Biochemist: A tyrosine sits in a loop of the target, next to the binder's tail. The target is the FAD-binding FR-type domain of Aspergillus niger nitrate reductase [NADPH].

Target sequence: KSWTKATLVKRTDVSWDTRIFTFQLQHDKQTLGLPIGQHLMIKVADPTSKEAIIRSYTPISDTNQEGTMDLLVKIYFDTPTVKGGKMTMALEKLALGSEIDCKGPTGRFEYL

Starting minibinder: MSDFAKEGAKLENSKLSPEEKAKKFIKLFFKYLSDGSKSTDIYVYLKLEKKLKKAGKDKKKIKQVMQQYYAIKNNLLYNR

Folding the sequences together gives this model.
Amino acid sequence: KSWTKATLVKRTDVSWDTRIFTFQLQHDKQTLGLPIGQHLMIKVADPTSKEAIIRSYTPISDTNQEGTMDLLVKIYFDTPTVKGGKMTMALEKLALGSEIDCKGPTGRFEYL
Amino acid sequence: MSDFAKEGAKLENSKLSPEEKAKKFIKLFFKYLSDGSKSTDIYVYLKLEKKLKKAGKDKKKIKQVMQQYYAIKNNLLYNR
């Protein structure tokens, strides 16, 4: 599997520190094809250093959801004395329309 | 740590159905790992409750829903 682009199209603030990020996949009919219990690798650039940050996420959206995927994320905010979560602060700072990279596991039914 | 383990063991050893154990484990996990966001707990519970209802009494499907729940909870807890 290679990295593919996904675009942030919606952010839902579930609470003060918890978000659902909705990412648009490359095709309207695309599904994740993720087997239950599997995860995606998510790659986001650090907003300051531009370094790649890679973490595994299991989406909360159904595997048959077309065109988009939903990630449930708790944001670990910076404080004056403690640096926040590297990935979650990068996600919090994403503007709508920003792209990230995602990579799913290789499935048994992947043909070409 | 000890409180979660004690409550978890009590729940695991109960005579509740697999569905009821799954619902209570989700609540228990959020109780001890959540920093108090009830909206987050409720949202995750409702999403997974729909999947648990579709699973019915099918132990394999209930296990799959719980695996997804634990994966999502680990995302919340350990992805920073």

How do they meet?

Structural biologist: Every structure and effect on binding here is computed, not measured. That tyrosine is target Y76. Binder R80 rests against it and makes backbone hydrogen bonds with target K86, M87 and T88. The binder's fourth helix follows target Y57 to I60, while its third covers target V14, T18 and I20.

Biochemist: What does K51R do in helix 3?

Structural biologist: Predicted binding is essentially unchanged. Arginine preserves the positive charge and the salt bridge to target D62. It adds a hydrogen bond to the target I60 backbone without evident benefit, so the starting design remains the parent.

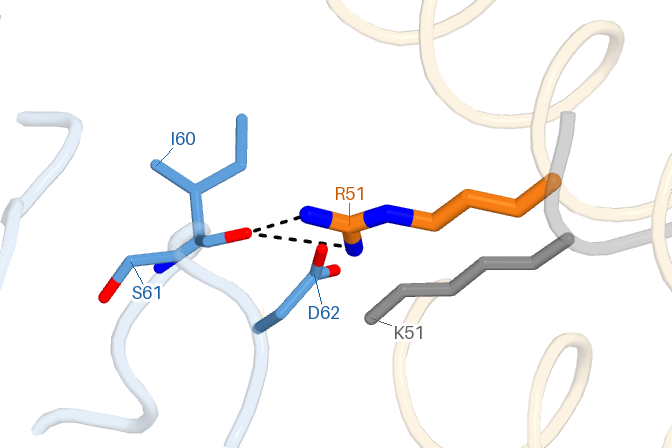
K51R beside target I60, S61 and D62, with the old side chain gray, the new orange and target residues blue. Throughout, dashed lines are the polar contacts of just the one model drawn; a bond that most other predictions lack is treated as absent in the text.

Biochemist: And L76P with R80H?

Structural biologist: The mutant ranks worse, with no reliable pose. Binder L76 lies against target L72, V73 and K74, and R80 against target Y76. Proline may distort helix 4, and histidine lacks arginine's reach, but their effects are inseparable here.

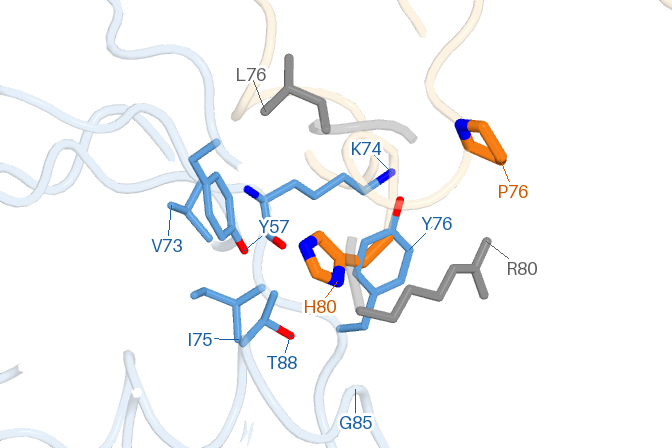
R80H and L76P overlaid on the parent's pose, near target Y57, K74, Y76 and T88.

Biochemist: What about A71G in helix 4?

Structural biologist: The modelled interface improves, making this the parent. Alanine sits against target T58, whereas glycine only grazes target T58 and F109. Removing the methyl may let the binder resettle: its F4, E19 and F29 now reach target K74, Y111 and T18 respectively, while its S37 and T40 lose hydrogen bonds.

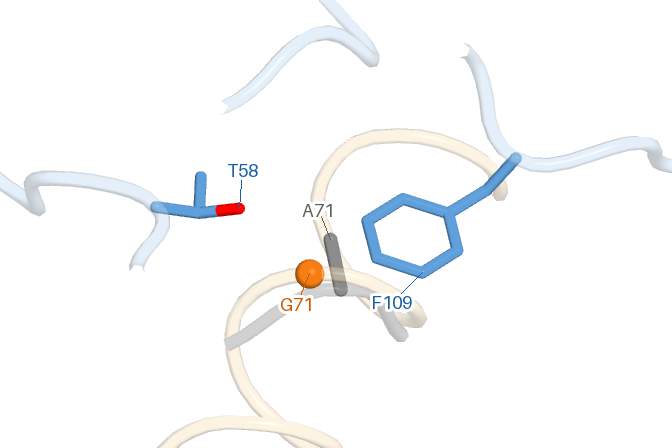
A71G beside target T58 and F109.

Biochemist: How do L33I, Y70E and L77Y fare?

Structural biologist: They score below the parent. Binder position 33 loses target V14 and T18, and position 70 loses target F109, although the new Y77 meets target K74. The pose moves too, so no single mutation can be blamed.

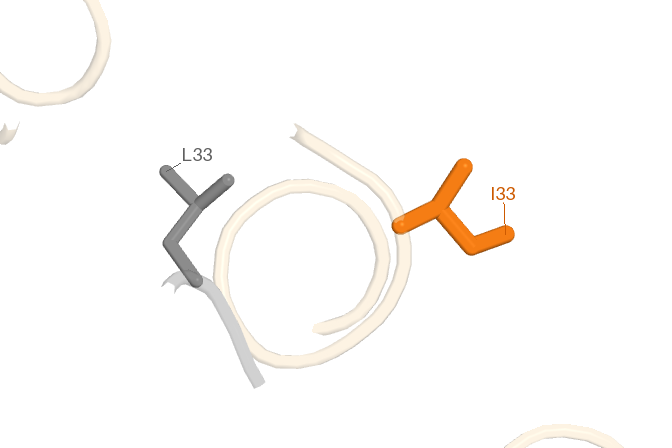
L33I, with the parent overlaid on the new pose.

Biochemist: And G36E, K38A and I62Q?

Structural biologist: Predicted binding is reduced. The two loop positions give up glancing contact with target V14, and binder I62's packing against target Y111 disappears as the pose shifts. Trading a hydrophobic side chain for a polar one may contribute.

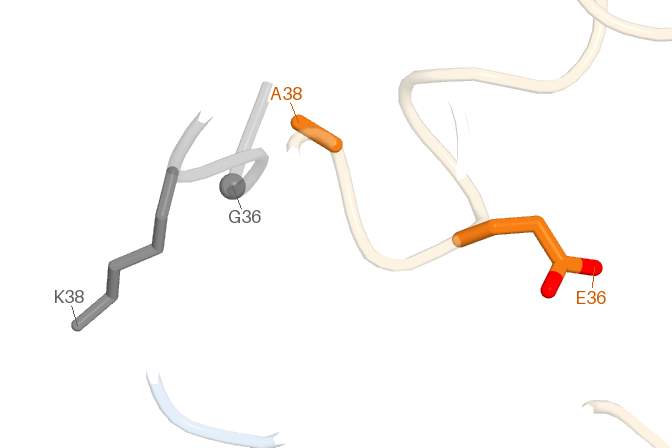
G36E and K38A, with the parent overlaid on the new pose.

Biochemist: What happens with F4Y and G36N?

Structural biologist: The modelled interface deteriorates. F4, in binder helix 1, leans on target K74, but neither replacement holds a contact. The binder shifts, also losing its hydrogen bond to target Y111.

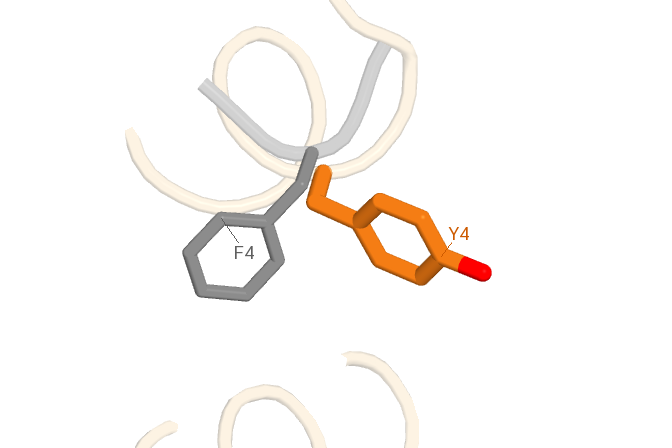
F4Y, with the parent overlaid on the new pose.

Biochemist: K63Y together with R80Y?

Structural biologist: That ranks far worse and cannot be placed confidently. Replacing binder K63 removes a positive charge near target R108, which might help, but that lysine also contacts target Y111. Disturbing this or the tail's fit at target Y76 could outweigh any relief.

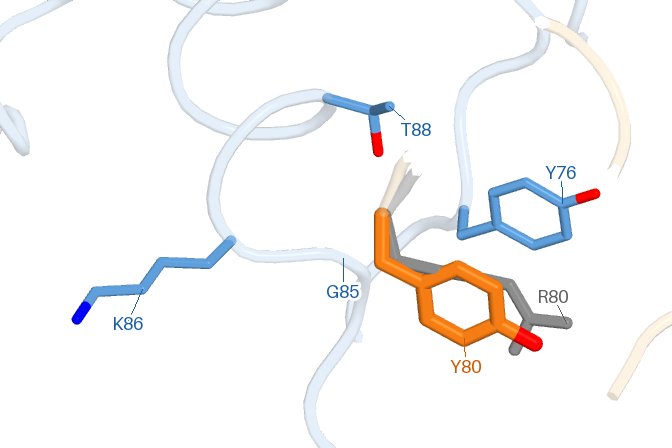
R80Y near target Y76, G85, K86 and T88.

Biochemist: What does F29H do alone?

Structural biologist: It scores below the parent, and its pose is uncertain. This helix 2 phenylalanine covers target T18 and L72, a patch that probably suits a smaller, more polar ring less well.

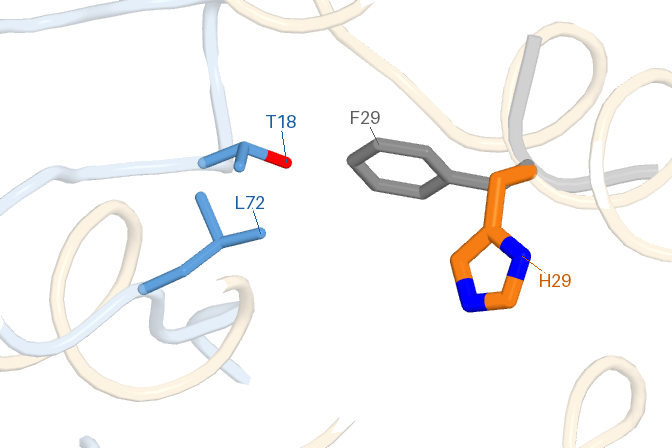
F29H overlaid on the parent's pose, beside target T18 and L72.

Biochemist: And Q67I with N74H in helix 4?

Structural biologist: Predicted binding is greatly reduced, with no dependable pose. Binder Q67 and N74 hydrogen-bond to the target backbone at F109 and S56. Isoleucine's side chain cannot do that, and histidine may have unsuitable geometry.

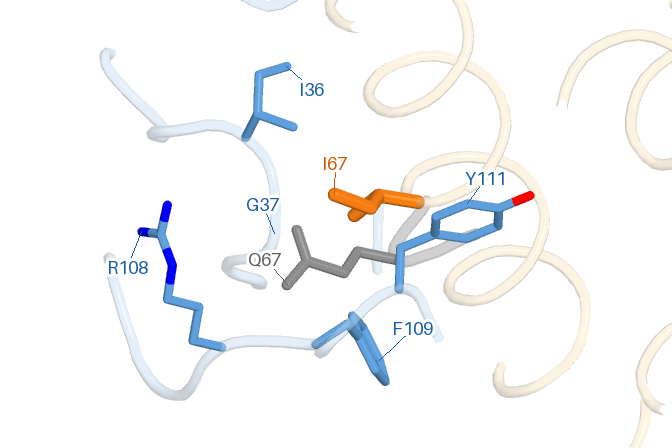
Q67I among target I36, G37, R108, F109 and Y111.

Biochemist: What about K47E, Q64V and Y70F?

Structural biologist: This mutant ranks better and becomes the parent. Valine nestles against target I36, which glutamine only brushes, a plausible hydrophobic gain. Binder E47 and F70 hold no contacts, giving up target D62 and F109. The pose shifts, with binder S37 hydrogen-bonding to target D17, and binder T40 to target D17 and T18. Credit belongs to the combination.

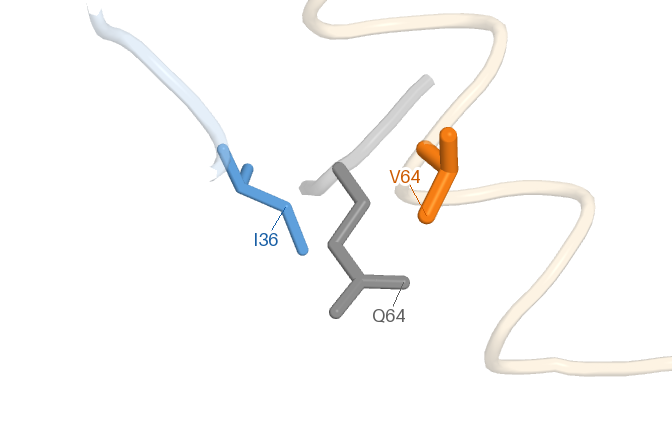
Q64V beside target I36.

Biochemist: How does Y43L with K51Q compare?

Structural biologist: The modelled interface deteriorates. Leucine keeps target V14 but misses target L72, perhaps for lack of reach. Glutamine drops the lysine's hydrogen bond to the target I60 backbone.

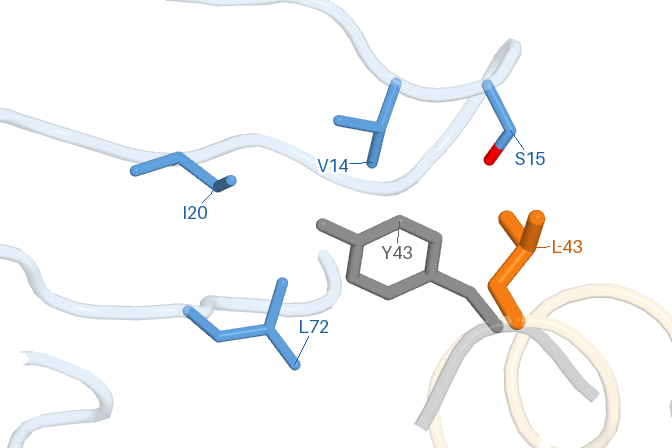
Y43L near target V14, S15, I20 and L72.

Biochemist: And T40S with K51I?

Structural biologist: It scores far below the parent, without a trustworthy pose. Serine keeps the hydroxyl but lacks the methyl that may help seat binder T40 against target T18. Isoleucine cannot replace lysine's hydrogen bond. Either could matter.

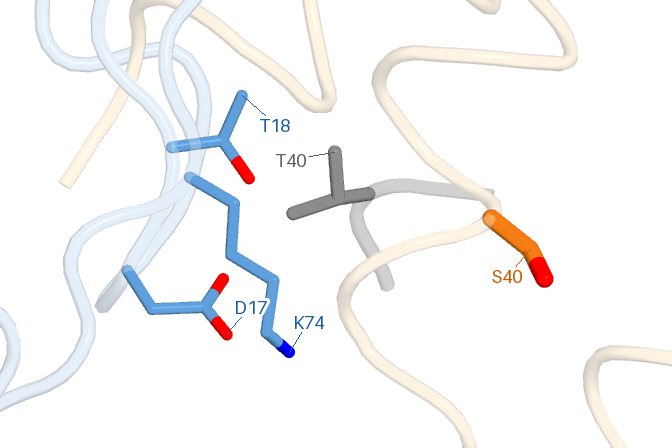
T40S overlaid on the parent's pose, near target D17, T18 and K74.

Biochemist: What does the reversal F70Y do?

Structural biologist: Predicted binding is sharply reduced, and no clear pose emerges. This isolates a preference for phenylalanine in this parent. Binder F70 has no stable target contact, so contacts don't explain it.

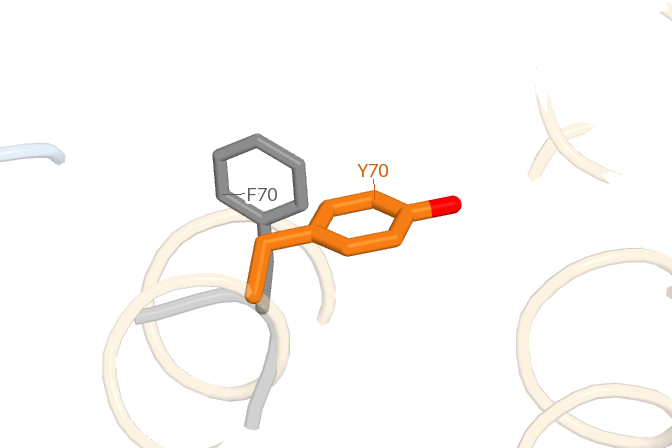
F70Y on the binder.

Biochemist: L76S with R80K?

Structural biologist: The mutant ranks far worse. Lysine retains most of the tail's contacts, but serine loses the backbone hydrogen bond to target Y76 and meets target Y57 instead. The binder shifts and its bonds to target D17 break, possibly because leucine's bulk helps position helix 4.

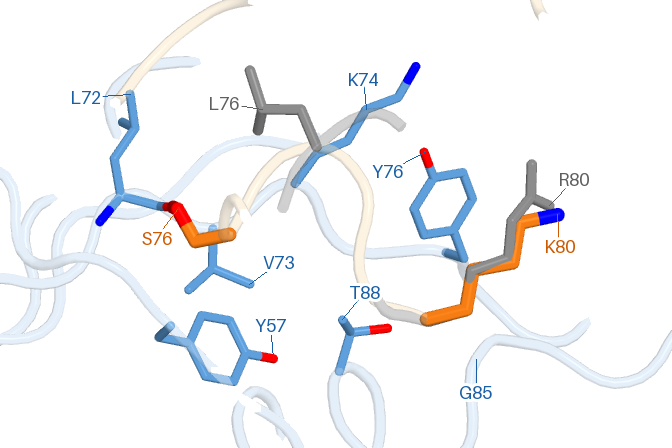
R80K and L76S near target Y57, L72, K74, Y76 and T88.

Biochemist: What about S34F and S37M in the loop?

Structural biologist: The modelled interface deteriorates markedly. Phenylalanine finds no partner where serine skims target K74. Methionine reaches that lysine but forfeits the hydrogen bond to target D17, which binder T40 also loses. The added bulk may suit this polar patch poorly.

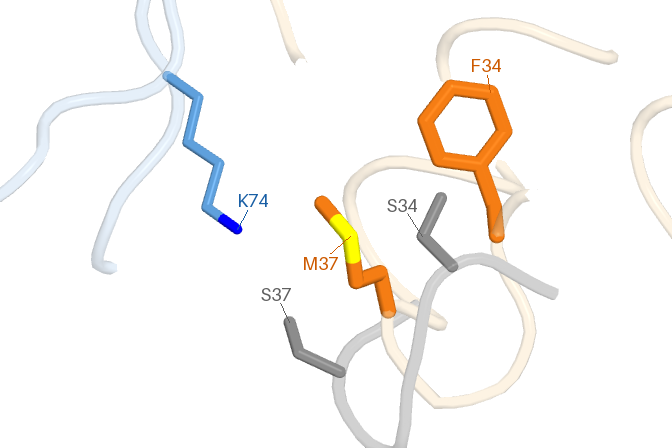
S37M and S34F near target K74, with the parent overlaid on the new pose.

Biochemist: And D41A with Y69L?

Structural biologist: They score far below the parent. Binder D41 has no lasting contact, Y69 only grazes target I60, and neither replacement engages. Local contacts explain little, though hydrogen bonds to target D17 and S56 vanish elsewhere, suggesting an indirect effect.

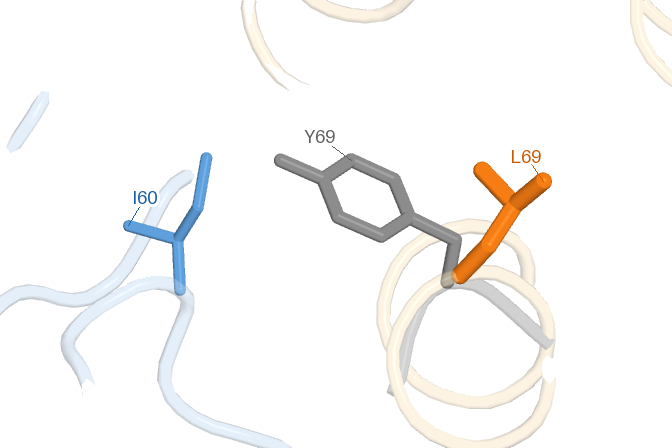
Y69L beside target I60.

Biochemist: How do S37P, F70Y and L77K fare?

Structural biologist: Predicted binding is much reduced. Proline loses the hydrogen bond to target D17, tyrosine just brushes target Y111, and lysine gains a backbone bond to target Y76. F70Y is damaging alone, so proline need not be responsible.

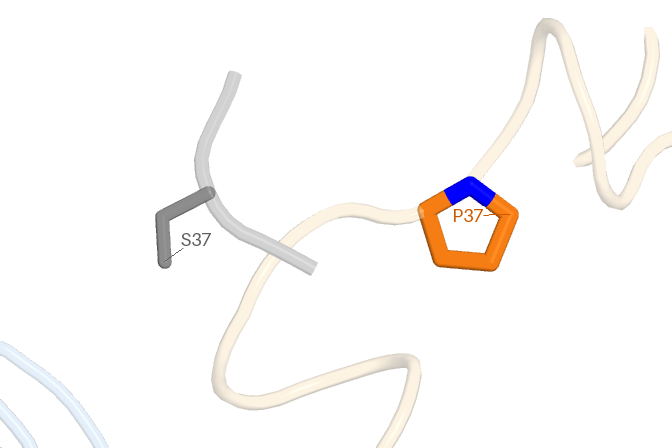
S37P, with the parent overlaid on the new pose.

Biochemist: And G36E with S37D?

Structural biologist: The mutant scores above the parent and replaces it. Neither acidic residue holds a target contact, and serine's bond to target D17 goes, so that bond appears dispensable. Elsewhere, binder Y43 gains target I20 and binder I72 gains target P59. That packing may offset binder D35 approaching the like-charged target D17.

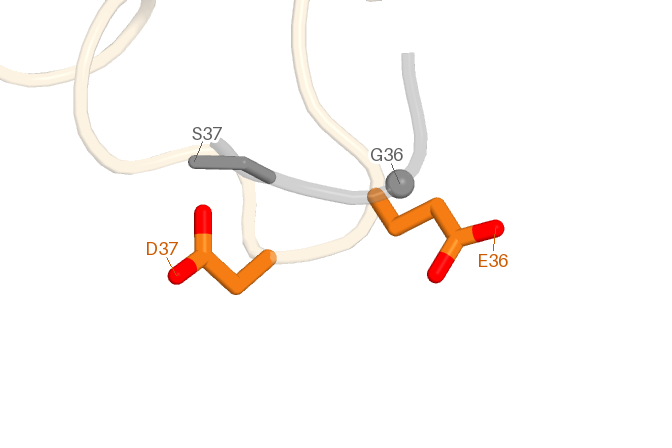
S37D and G36E, with the parent overlaid on the new pose.

Biochemist: Which design is best overall?

Structural biologist: That one, which ranks far better than the start and has a confidently predicted interface. It carries G36E, S37D, K47E, Q64V, Y70F and A71G.

Its sequence: MSDFAKEGAKLENSKLSPEEKAKKFIKLFFKYLSDEDKSTDIYVYLELEKKLKKAGKDKKKIKVVMQQYFGIKNNLLYNR

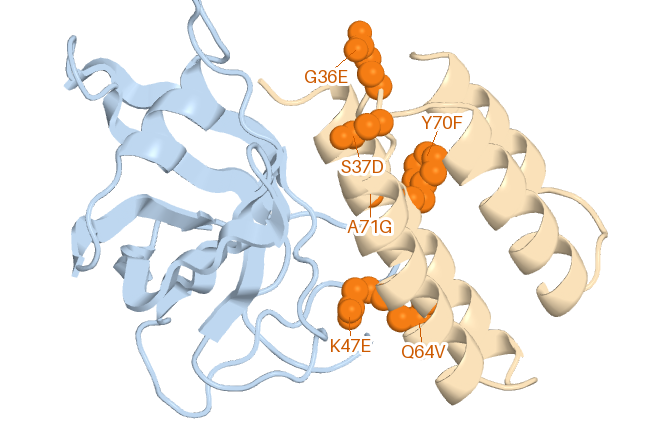
The final complex, with the target pale blue, the binder pale orange and side chains changed from the start as orange spheres.

Biochemist: So what does this target want from a binder?

Structural biologist: The predictions favor amide side chains along its accessible backbone: binder Q68 for target P59 to S61, and binder N75 and N79 around target S56. They favor nonpolar packing alongside, with binder V64 on target I36, I72 on target T58 to I60, L76 on target L72 and K74, and the large Y43 ring across target V14, I20 and L72.

At the edges, binder T40 hydrogen-bonds to target T18, binder D35 and K51 pair with target K74 and D62, and binder R80 lies on target Y76. Single mutations support glycine at binder position 71 and phenylalanine at 70, while the acidic loop residues are supported only as a pair.

The predictions argue against histidine at binder position 29 and restoring tyrosine at 70. Less certainly, since these mutations come in groups, they disfavor bulky hydrophobic residues at 34 and 37, trimming T40 or Y43, and replacing L76 or R80.